The target is a short-chain dehydrogenase/reductase (SDR) from Arcella intermedia.

Target sequence: MGVPSVLIYNAAARRLIVQGICDVSTEEFINFWKINCLGAFFWSREVLPEMKMNQSGTIIFTGATSSLRSLAGLASFSVGKFGLRSLSQSIAREVGPSGIHVAHVIIDGKVDVPLVRKYVEKQKIPDISWMSPSDIADQYWAIHKQPKSTWTYELDLRPFDEPMTAKM

Starting binder sequence: MIILDSSAGEVGDEISAVFIARAKKDEKVLSIFSEPYSSLEERKKSSKEASKNNSVIVYFSSIEEQEELAKKL

All structures and binding effects here are model predictions, and experiments could show something different.

## Variant 1

Does the R22L + L73E variant hold the target more tightly?

Prediction: Seemingly not; its grip loosens, and no reliable pose emerges. Arg22, in the binder's first helix, pairs with target Asp138 and rests on Trp141, while the terminal Leu73 touches target Met1 and Trp43. Losing a salt bridge or putting charge against nonpolar groups could each be responsible.

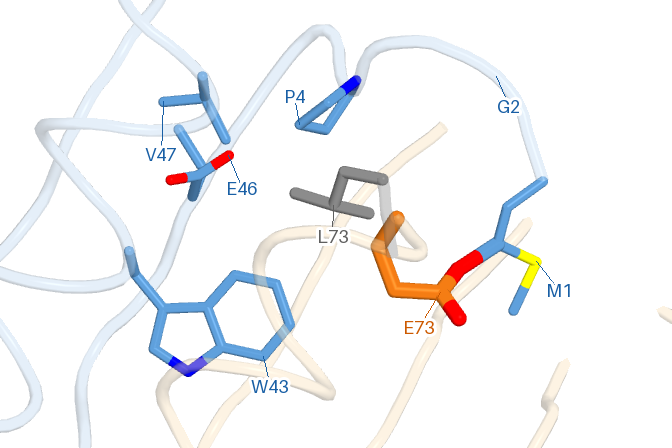
L73E near target Met1, Trp43 and Glu46, with the old side chain gray, the new one orange and target residues blue. Only one of the repeated predictions is pictured each time, with dashes for its possible hydrogen bonds; the discussion ignores those that don't recur across predictions.

## Variant 2

Would V18K + F33H help or hurt the interaction?

Prediction: Help. In the first helix, Val18 only touches target Ala137. Lysine keeps that contact, adding a hydrogen bond to Ser134 and a salt bridge to Asp138. Binder strand position 33 grazes the target either way, so lysine is the likelier contributor. Both changes carry forward.

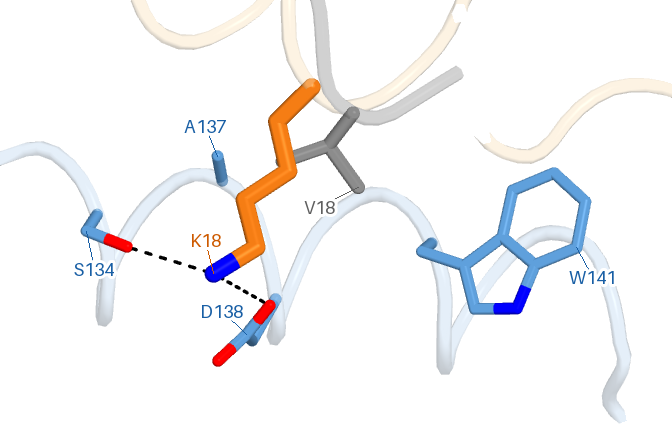
V18K with target Ser134, Ala137 and Asp138.

## Variant 3

What would you expect from applying K28A + A70Y to the best design so far?

Prediction: Expect weaker binding, likely. Alanine keeps the backbone pairing of binder loop residue Lys28, but loses its hydrogen bond to target Met1 and its contact with Pro4. In the third helix, the bulkier Tyr70 trades target Glu46 for Gly39. The pose shifts, and either change could be the cause.

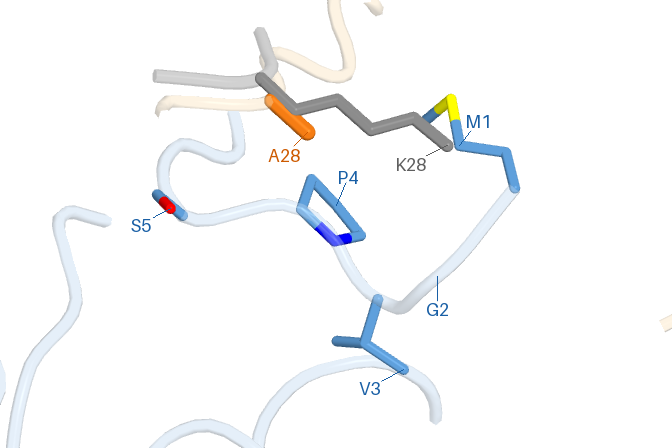
K28A beside target Met1, Pro4 and Ser5.

## Variant 4

Does I2V + I15K tighten the binder's hold?

Prediction: Seemingly not; it loosens. Binder Val2 loses the backbone hydrogen bond Ile2 makes to target Tyr119. Further along the helix, Lys15 keeps isoleucine's contacts with target Ile136, Ala137 and Tyr140, and adds hydrogen bonds to Asn10, Thr62 and Tyr140. These may not repay the cost of burying a charge.

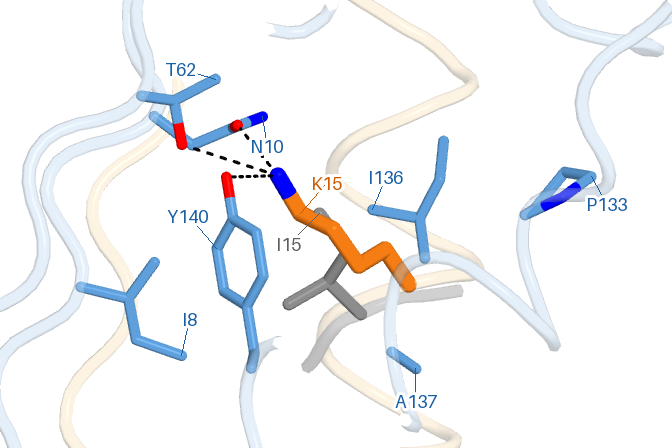
I15K among target Asn10, Thr62, Ile136 and Tyr140.

## Variant 5

Would E10K + V11A help or hurt?

Prediction: Help. Glu10 lies against target Val113 and Pro114, whereas Lys10 meets Leu115 and Val116. The smaller Ala11 still touches target Val111. The first helix may now seat better, since binder Asp5, Ser7 and Ala8 gain contacts with target Ser66, Val111 and Ile107, respectively. Both changes stay.

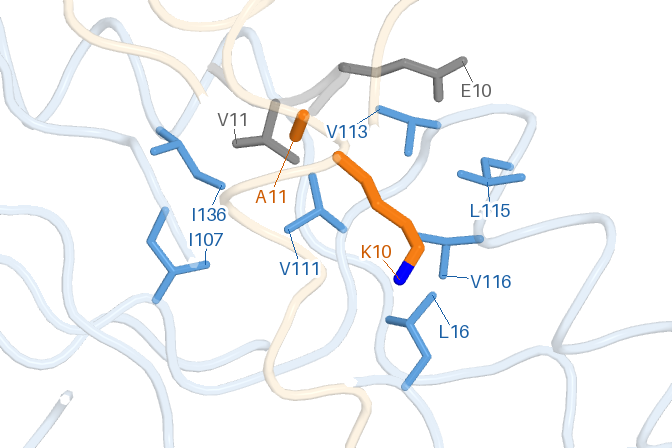
E10K + V11A near target Val111, Val113, Leu115 and Val116.

## Variant 6

What should I3E + S34P do to binding?

Prediction: Expect stronger binding, probably. Binder Ile3 has no consistent partner by now, while Glu3 rests on target Tyr119. Just after the binder's first strand, Pro34 gives up serine's hydrogen bond to the backbone of target Ala12 and sits against Ala11. Proline may steady this loop, though its share is uncertain. The pair joins the best design so far.

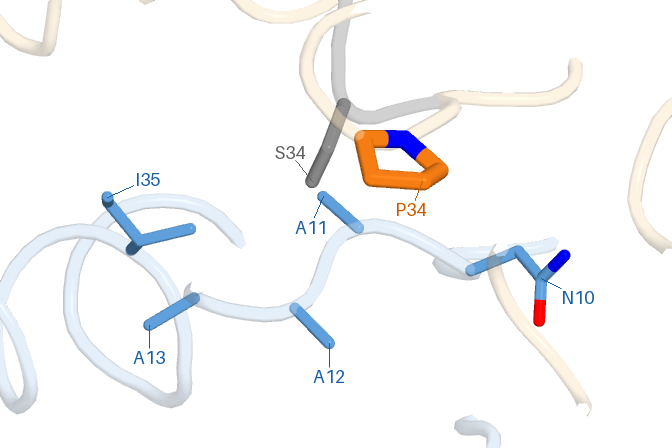
S34P beside target Ala11 and Ala12.

## Variant 7

Does K28E + I63M give a firmer grip?

Prediction: Seemingly not; it loosens greatly, leaving no dependable pose. Glutamate cannot donate the hydrogen bond binder Lys28 offers to the backbone of target Met1. Methionine may also fit less well where Ile63, in the third helix, meets target Lys34, Leu38 and Phe42.

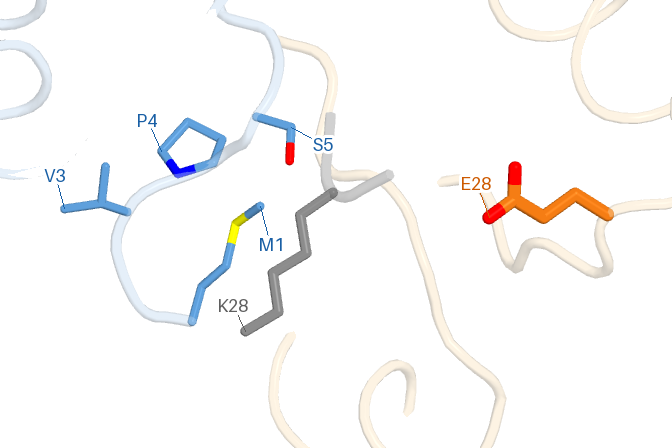
K28E laid onto the earlier pose, near target Met1, Pro4 and Ser5.

## Variant 8

Would G12Y + S31A help or hurt?

Prediction: Neither, really. In the first helix, Tyr12 leans on target Asn10, which glycine hardly reaches. Binder strand position 31 only brushes target Ile8, before and after. Contacts at the binder's N-terminus rearrange with no evident net benefit, and neither change is kept.

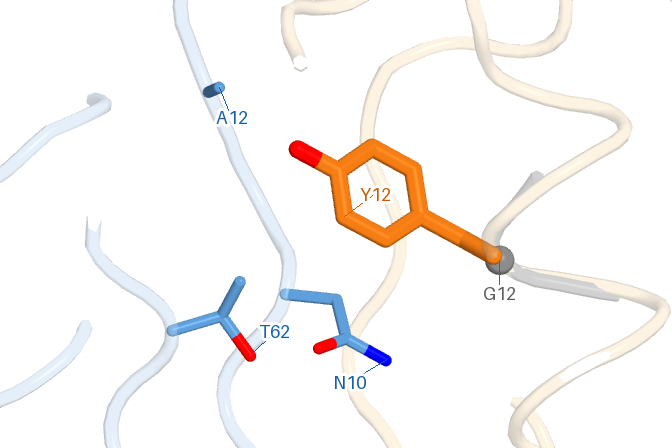
G12Y near target Asn10, Ala12 and Thr62.

## Variant 9

What would you expect from D5E + S7L, early in the first helix?

Prediction: Expect much weaker binding. Binder Asp5 hydrogen-bonds to target Ser66 and touches Phe77; the longer glutamate pairs with Arg15 instead. Binder Ser7 hydrogen-bonds to the backbone of target Gly109 and Val111; leucine cannot, and moves to Val116. Short polar side chains seem to position this helix better.

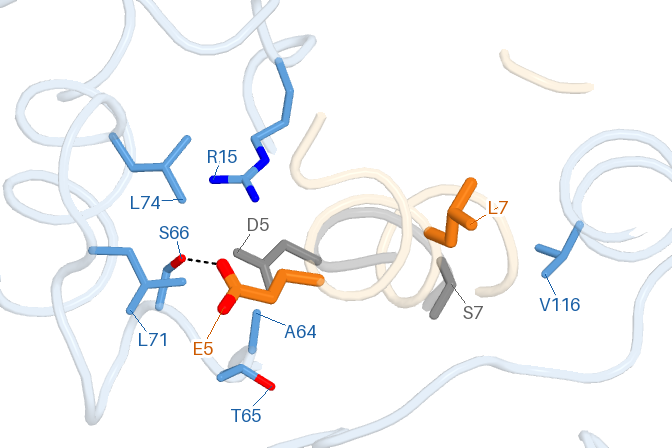
D5E + S7L with target Arg15, Ser66 and Val116.

## Variant 10

Does the R22N + V29Y variant hold on more tightly?

Prediction: Seemingly not; its grip is far looser. Binder Asn22 still touches target Trp141 but loses the salt bridge to Asp138. On the first strand, Tyr29 adds target Ile8 to valine's contact with Val6. Both variants that replace Arg22 fare worse, suggesting that its charge matters, though each carries a second change.

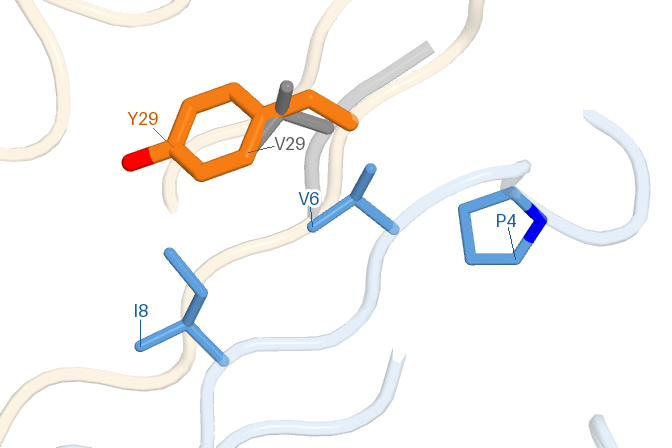
V29Y against target Pro4, Val6 and Ile8.

## Variant 11

Would D5Y + E14S help or hurt?

Prediction: Hurt, considerably. Binder Tyr5 leaves target Ser66 and Phe77 for Tyr119, while Ser14, midway along the helix, keeps glutamate's contact with target Pro133. As in variant 9, giving up Asp5's contacts is a plausible cause.

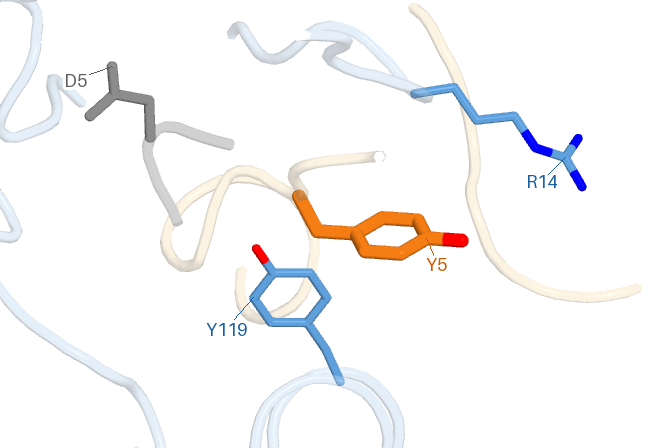
D5Y near target Arg14 and Tyr119, with the old binder laid onto the new pose.

## Variant 12

How should G12Y + P34S affect binding?

Prediction: Expect weaker binding, likely. Binder Ser34 regains its hydrogen bond to target Ala12, and Tyr12 contacts target Asn10, Thr62 and Ile107, but binder Ser7 loses its hydrogen bonds. Since G12Y is tolerated in variant 8, losing proline is the suspect, although tyrosine also sits differently here.

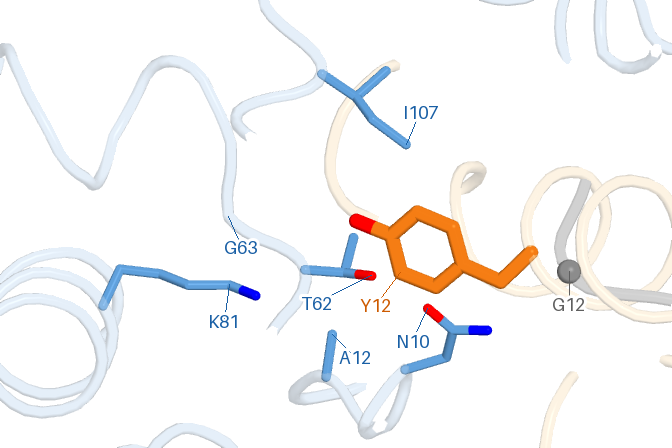
G12Y with target Asn10, Thr62 and Ile107.

## Variant 13

Does Q66G + E67L, in the third helix, strengthen the hold?

Prediction: Seemingly not; it weakens. Binder Gly66 loses glutamine's hydrogen bond to target Trp43 and may destabilize the helix. Leu67 still touches target Phe42 but cannot replace glutamate's salt bridge to Arg45. This aromatic patch appears to reward polar partners at its rim.

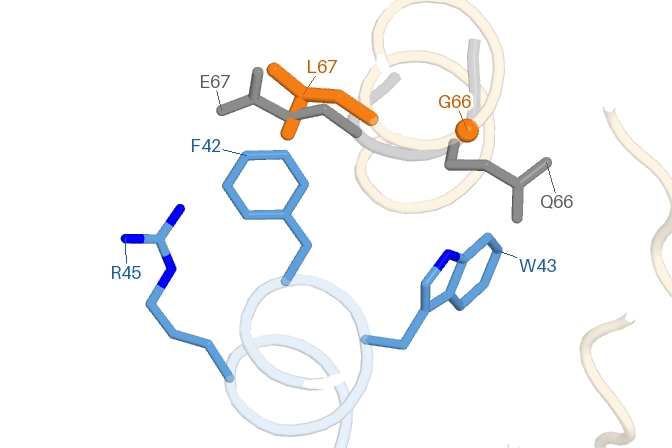
Q66G + E67L facing target Phe42, Trp43 and Arg45.

## Variant 14

Would L4H + L30D help or hurt?

Prediction: Hurt badly, with no trustworthy pose remaining. Binder Leu4, in the first helix, lies against target Lys110. Leu30 pairs its strand backbone with target Val6 and Ile8, and nestles among Met1, Pro4, Leu7 and Trp43. Aspartate probably suits that nonpolar cluster poorly, though His4 may contribute.

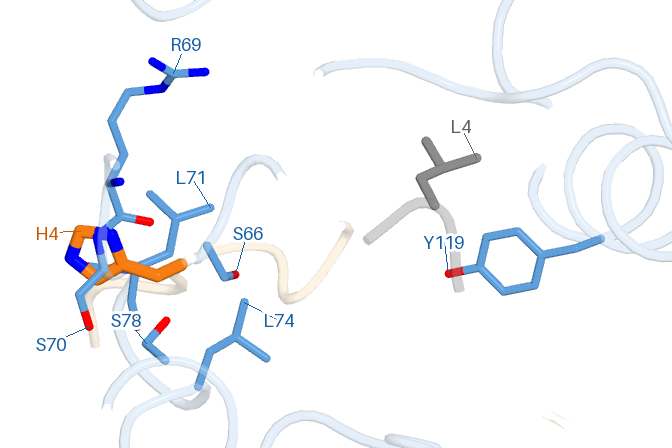
L4H laid onto the earlier pose, near target Ser66, Arg69, Leu74 and Tyr119.

## Variant 15

What would you expect from K18Y + Q66H?

Prediction: Expect weaker binding, probably. Binder Tyr18 rests on target Pro133 and Ser134, losing lysine's hydrogen bond to Ser134 and salt bridge to Asp138. Binder His66 preserves the hydrogen bond to target Trp43. Together with variant 2, this points toward a preference for positive charge at position 18.

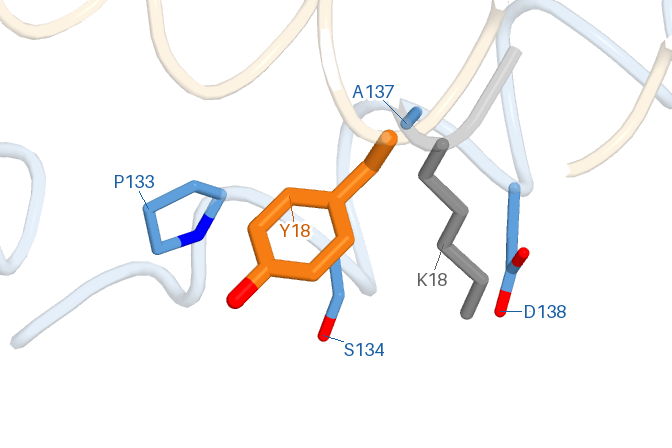
K18Y beside target Pro133, Ser134 and Asp138.

## Variant 16

Does the L4R + I32Q variant grip more tightly?

Prediction: Seemingly not; it loosens sharply, and no convincing pose is found. Binder Arg4 would bring positive charge toward target Lys110. Binder Ile32 pairs its backbone with target Ile8, Asn10 and Ala11 and lies on Tyr9 and Trp43, where polar glutamine is probably a poorer fit. Leu4 also changes in variant 14, so the helix and strand effects cannot be separated.

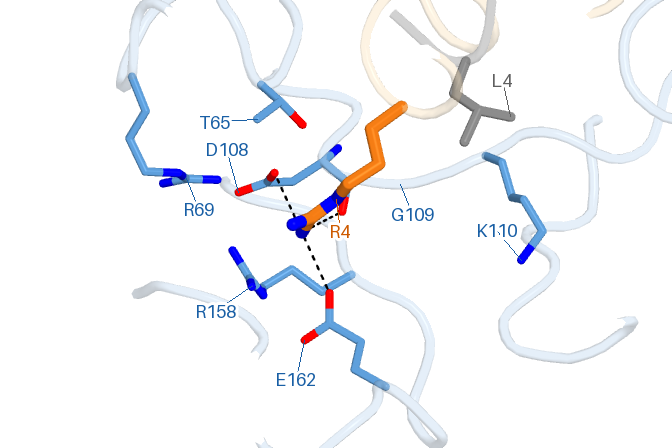
L4R near target Arg69, Asp108 and Lys110.

## What the target favors

The best design overall is variant 6, which carries I3E + E10K + V11A + V18K + F33H + S34P and is predicted to bind far better than the start.

Final binder sequence: MIELDSSAGKAGDEISAKFIARAKKDEKVLSIHPEPYSSLEERKKSSKEASKNNSVIVYFSSIEEQEELAKKL

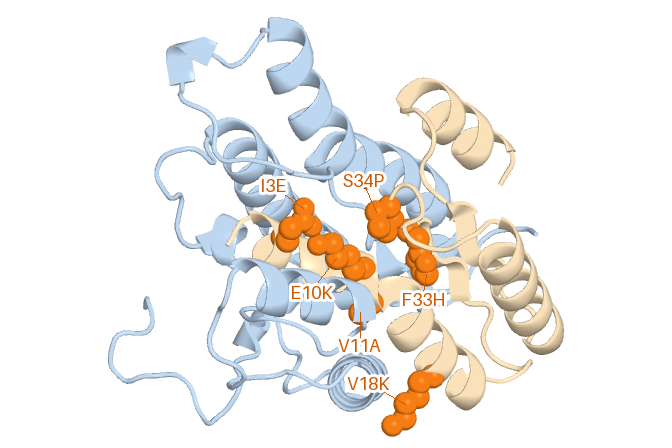
The final complex, with the target pale blue, the binder pale orange and the changed side chains as orange spheres.

The predictions favor a binder strand paired with the target's N-terminal strand, with nonpolar Leu30 and Ile32 against target Trp43. They favor Lys28 leading into that strand, and probably Pro34 after it.

Along the binder's first helix, they favor Leu4, short polar Asp5 and Ser7, and the Lys10 and Ala11 pair. Nonpolar Ile15 suits target Ile136 and Ala137, while positive Lys18 and Arg22 meet target Asp138. Binder Phe19, never varied, touches target Val6, Ile8, Tyr140, Trp141 and His144. The third helix covers target Phe42 and Trp43, with binder Gln66 supplying a hydrogen bond and Glu67 pairing with target Arg45.

Because changes come in pairs, individual preferences remain inferences. The predictions argue against polar or charged residues at binder positions 4, 15, 30 and 32, larger side chains at 5 and 7, and removing the salt bridges.